Designing a minibinder against myricetin 7/4'-O-methyltransferase 2

The target is myricetin 7/4'-O-methyltransferase 2 from flowering plants: MESTDVPMASEMFQAQAHIYKHAFSFANSMVLGCAIQLGIPDVIHSHKKPMTLSGLVSELKLPPAKSNGIHRLMRLLVYSGFFATTKFLDDNLENQEGYVLTASSKLLLKSEIPNLSPFARAMVDPVMVNPWQSLGDWFLGNETTPFETAHGASMWEFCDQNPRFNKVFNEAMASDSQMMSLVVKDCKQVFQEMDSLVDVGGGTGLIAKTILAAFPHLKCTVLDLPHVVANMPDTENLKYVGGDMFHSIPSADAILFKHVMHNWSDEDCVKILKRCREAIGDNDEGRKGKVLIIDMVLDRDEDEANMTEVKLIFDVLMMVLLTGRQRTEKEWEKLFLEAGFMNYKITPVFGLRSLIEVFP

The starting binder is: MTAAEMYAEAIDLLEDMLASPDEEDDDDIATRAQKLQQKAHETDPKSEAAKRLLRLLDAAYKRVDRARYRNGDGTNRLPPWRMWS

Every structure and binding outcome described here is computed, not measured.

The first trial is Q38I, in the binder's second helix, where Gln38 hydrogen-bonds to the target's Ser248 and rests against Pro250. Is the edit predicted to enhance affinity, reduce it or leave it alone? The prediction is enhanced affinity, and the variant becomes the current lead. Ile38 gives up the hydrogen bond but lies against both residues, suggesting that this target loop favors nonpolar contact.

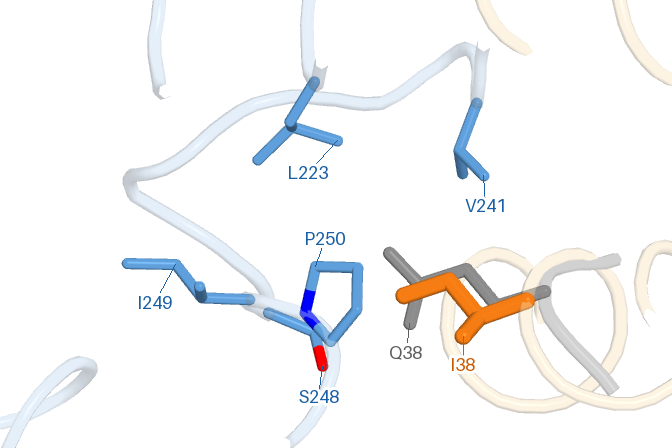
Q38I near the target's Ser248 and Pro250, with the old side chain gray, the new one orange and target residues blue. Only one of the repeated predictions is pictured each time, with dashes for its possible hydrogen bonds; the text counts only contacts that most of the models share.

Next come Q37L and M83Q. The binder's Gln37, in the second helix, grazes the target's Val241 and Gly242, while Met83, in the tail, brushes Gly201 and Asp224. Would swapping the current lead for this variant improve predicted binding? No, it is a large setback, and the pair is dropped. The variant cannot be placed reliably on the target, which the loss of such faint contacts does not explain.

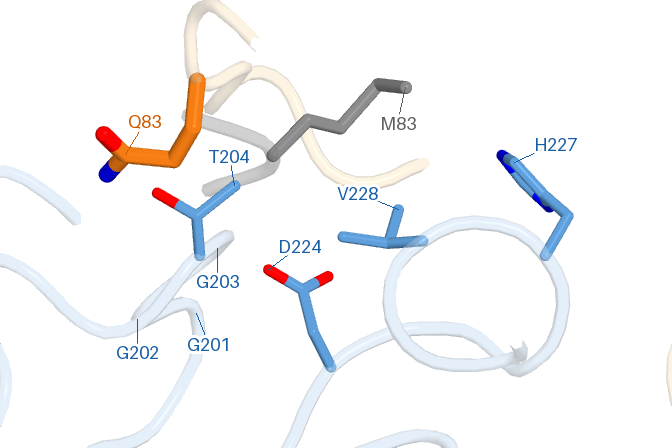
M83Q, overlaid on the earlier pose, near the target's Gly201 and Asp224.

Another trial pairs D58E with P80K. Asp58, in the binder's third helix, meets the target's Pro226 and hydrogen-bonds to His227 through both side chain and backbone. Pro80, in the fourth helix, only skims the target's Trp156. Does the pair hurt predicted binding? No, it helps, and both edits join the current lead. Glu58 preserves the aspartate's contacts, while Lys80 reaches the target's Leu225 and His227. Longer side chains may fit better here, but neither edit can be credited alone.

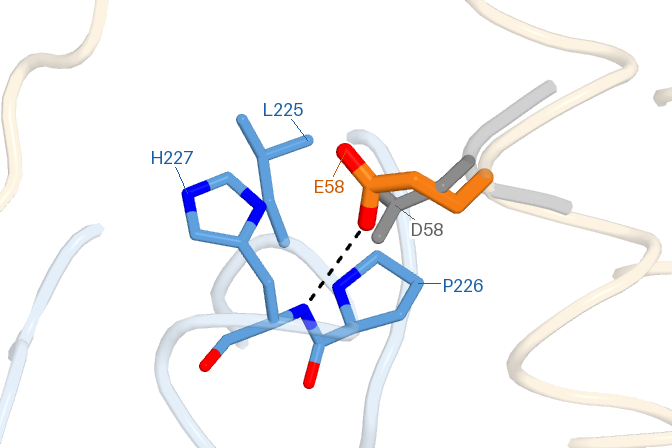
D58E beside the target's Leu225, Pro226 and His227.

Now consider P45G with R77H. The binder's loop residue Pro45 is in faint contact with the target's Asp234. Arg77, in the fourth helix, lies against the target's Phe246 and Trp264 and forms a salt bridge with Asp268, though the like-charged Lys271 is close. Do these edits tend to improve or spoil modelled binding? They spoil it and are set aside. Gly45 makes no lasting contact, and His77 only brushes Trp264 and Asp268. A shorter, mostly neutral histidine probably cannot replace arginine, although the glycine may also contribute.

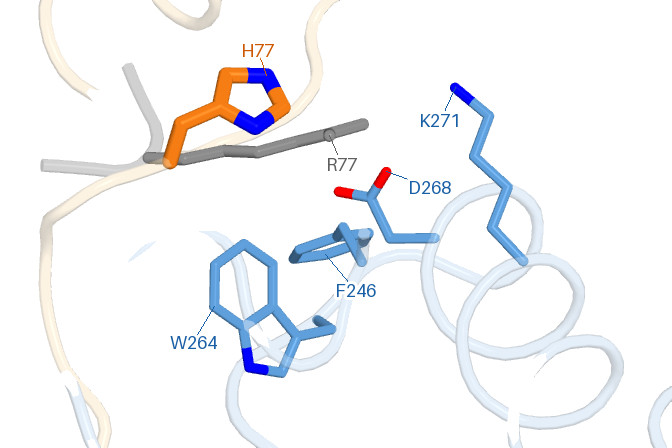
R77H among the target's Phe246, Trp264, Asp268 and Lys271.

M83Y changes the binder's tail, where Met83 now grazes the target's Met173. Is predicted binding lower or higher afterward? Neither; it is essentially the same, so methionine stays. Tyr83 makes only glancing contact with the target's His259 and Asn263, and the larger ring seems to find little to grip.

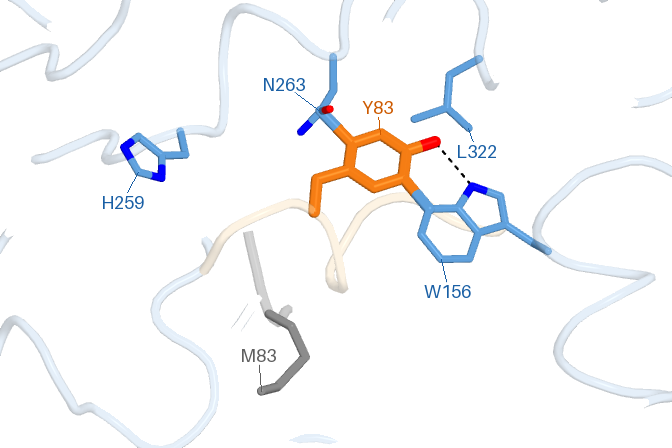
M83Y, with the old binder overlaid on the new pose, near the target's His259 and Asn263.

I38A shortens the binder side chain that rests on the target's Ser248 and Pro250. Should it be classed as enhancing, reducing or neutral for computed affinity? It is affinity-reducing, and isoleucine is kept. Ala38 loses both contacts and just brushes the target's Val241. Nonpolar character alone appears insufficient without the bulk to reach the loop.

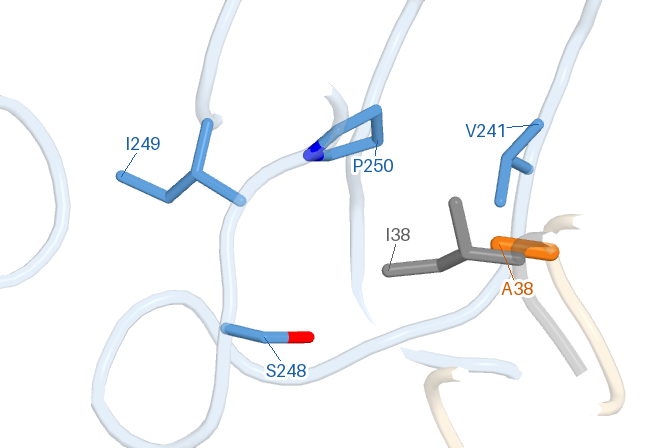
I38A near the target's Val241, Ser248 and Pro250.

The next trial combines Q34K and R77G. Gln34, in the binder's second helix, sits against the target's Gly243, Asp244 and Ser248, hydrogen-bonding to the backbone of the latter two. Arg77 holds its salt bridge and aromatic contacts. Would this variant be expected to bind better than the current lead? No, it is a severe setback and is discarded. No dependable bound arrangement emerges. Lysine lacks glutamine's ability to both donate and accept hydrogen bonds, and glycine removes the arginine side chain entirely, so either could be responsible.

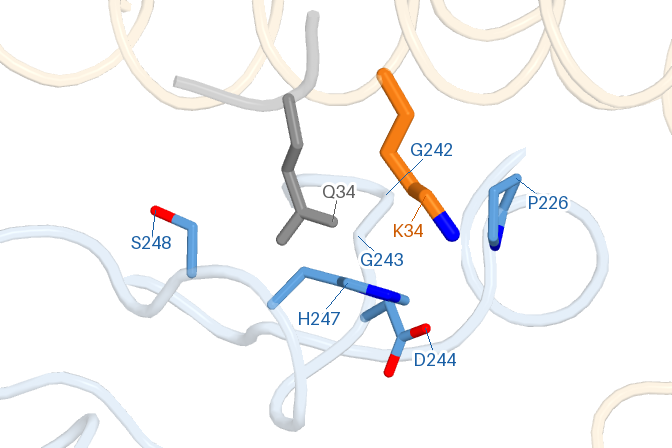
Q34K beside the target's Gly243, Asp244 and Ser248.

L54F and Y61K both alter the binder's third helix. Leu54 nestles against the target's Pro226 and Gly242. Tyr61 covers Pro226, Gly243, Asp244 and His247 and hydrogen-bonds to the Asp244 backbone. Do the edits hurt binding in the model? Yes, badly, and neither is kept. The variant's position on the target is uncertain. Phenylalanine may crowd a snug site, or flexible lysine may fail to replace tyrosine's flat ring.

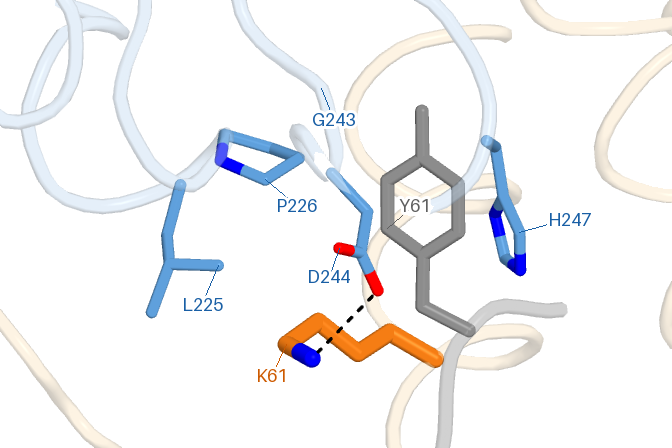
Y61K among the target's Pro226, Gly243, Asp244 and His247.

Take V64Q together with P79A. Val64, in the binder's third helix, skims the target's His247, and Pro79, in the fourth, leans on Trp156. Is the pair predicted to improve or spoil binding? It improves it, and both edits enter the current lead. Gln64 hydrogen-bonds to His247, Ala79 keeps the Trp156 contact, and neighboring Lys80 gains a hydrogen bond to the target's Asn263 backbone. The new polar partner for His247 may help, as may a less constrained fourth helix, but the trial cannot separate them.

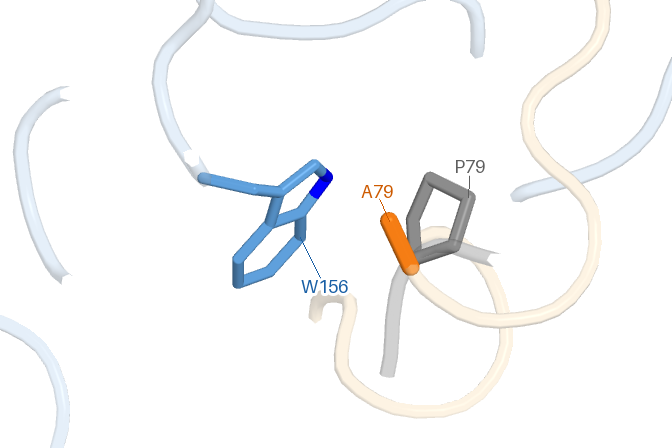
P79A beside the target's Trp156.

L78V arrives with W84L. Leu78, in the binder's fourth helix, touches the target's Leu225. Trp84, in the tail, is surrounded by the target's Phe119, Phe169, Met173, His262, Phe314 and Leu317, and hydrogen-bonds to Asp176. Is computed binding lower or higher with these edits? Lower, so the current lead stands. Val78 still meets Leu225, but Leu84 touches only the target's Asn263. Emptying the largely hydrophobic pocket is the likelier cause, though W84L is not tested alone.

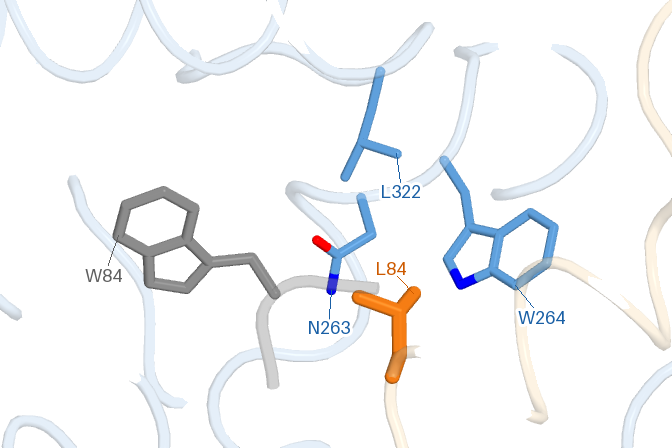
W84L, with the old binder overlaid on the new pose, near the target's Asn263, Trp264 and Leu322.

R77V on its own replaces the binder arginine that spans the target's Phe246, Trp264 and Asp268. Is it predicted to be affinity-enhancing, affinity-reducing or neutral? It reduces affinity and is not adopted. Val77 still touches both aromatic residues but cannot form the salt bridge. That charge pairing therefore seems valuable despite nearby Lys271, in keeping with the histidine and glycine variants.

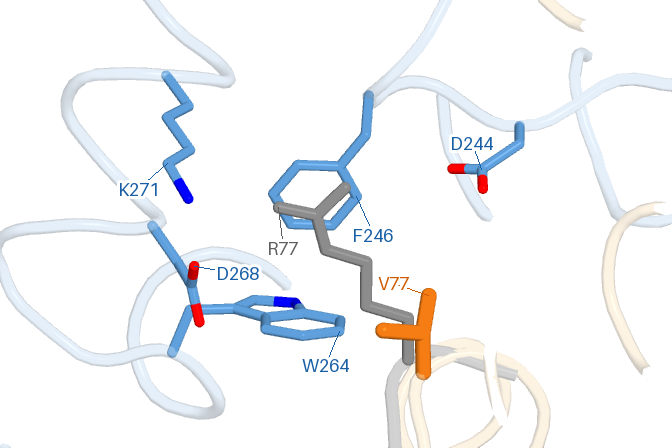
R77V among the target's Phe246, Trp264 and Asp268.

Now I38L is paired with W81Y. The binder's Ile38 contacts the target's Ser248 and Pro250, while Trp81, in the fourth helix, fits among Gly201, Asp224, Leu225, Asp244, Met245 and Trp264. Would taking this variant improve predicted binding? No, it is a setback, and both edits are dropped. Leu38 keeps its contacts and adds Val241. Tyr81 hydrogen-bonds to Asp244 and the Met245 backbone but no longer reaches Gly201 or Asp224. Filling this space may matter more than added hydrogen bonds, although leucine's different shape could share the blame.

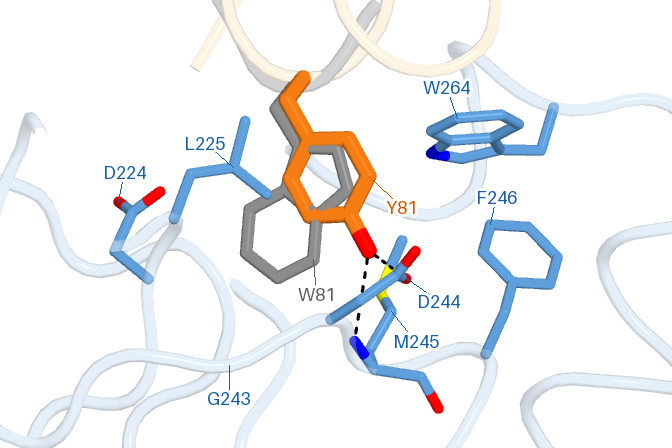
W81Y among the target's Asp224, Leu225, Asp244, Met245 and Trp264.

R77H returns, this time with L78W. The binder's Arg77 pairs with the target's Asp268 alongside Phe246 and Trp264, and Leu78 meets Leu225. Does this combination hurt modelled binding? Yes, and the current lead is unchanged. His77 keeps the aromatic contacts without the salt bridge. Trp78 extends to the target's His227, while the binder's Glu58 loses its hydrogen bond to that side chain. Either lost interaction could account for the decline.

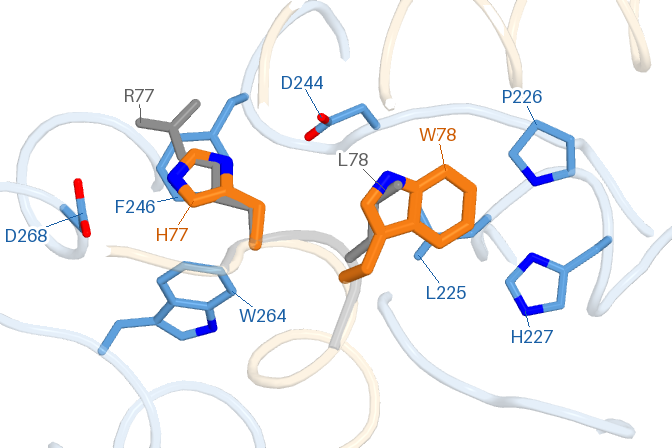
R77H and L78W near the target's Leu225, His227, Phe246, Trp264 and Asp268.

K80E reverses a charge in the binder's fourth helix, where Lys80 now lies along the target's Trp264 and hydrogen-bonds to Thr323 and the Asn263 backbone. Does it tend to improve or spoil predicted binding? It spoils it, so lysine remains. Glu80 keeps the Trp264 contact but loses the hydrogen bonds, probably because a carboxylate cannot donate them as lysine's amino group does.

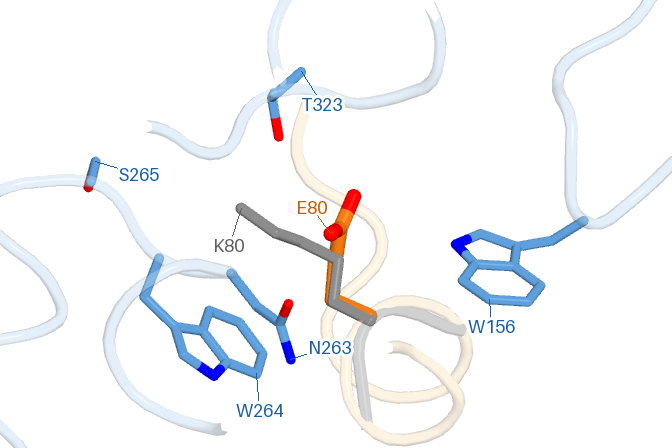
K80E near the target's Asn263, Trp264 and Thr323.

The best design overall carries Q38I, D58E, V64Q, P79A and P80K. It is predicted to bind far better than the starting binder, with a confidently modelled interface.

Its sequence is: MTAAEMYAEAIDLLEDMLASPDEEDDDDIATRAQKLQIKAHETDPKSEAAKRLLRLLEAAYKRQDRARYRNGDGTNRLAKWRMWS

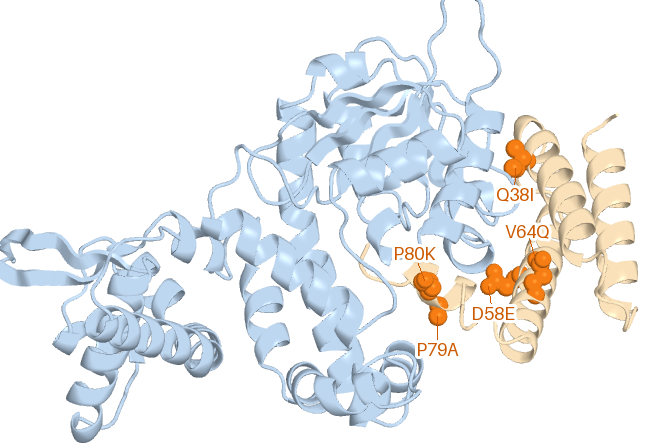
The whole final complex, with the target pale blue, the binder pale orange and side chains that differ from the start as orange spheres.

The predictions favor a binder that grips the target's loop around Asp244 to Pro250 and fills the neighboring pockets. Single edits give the clearest guidance: a sizable nonpolar side chain at binder position 38 against Ser248 and Pro250, arginine at 77 to pair with Asp268, and a long hydrogen-bond donor at 80, where lysine reaches Asn263 and Thr323.

Paired edits suggest, less firmly, keeping the binder's large Trp81 and Trp84 in their pockets, Gln34 against the target backbone, and Leu54 and Tyr61 around the target's Pro226. The best design also offers the target's His227 and His247 polar partners in Glu58 and Gln64, and sets a small Ala79 against Trp156. The predictions argue against shrinking position 38, removing the charge at 77, making 80 acidic or trading the tryptophans for smaller residues. Tyrosine at 83 brings no expected gain, and the Q37L and M83Q pair warns that even residues at the edge of the interface may not be free to change.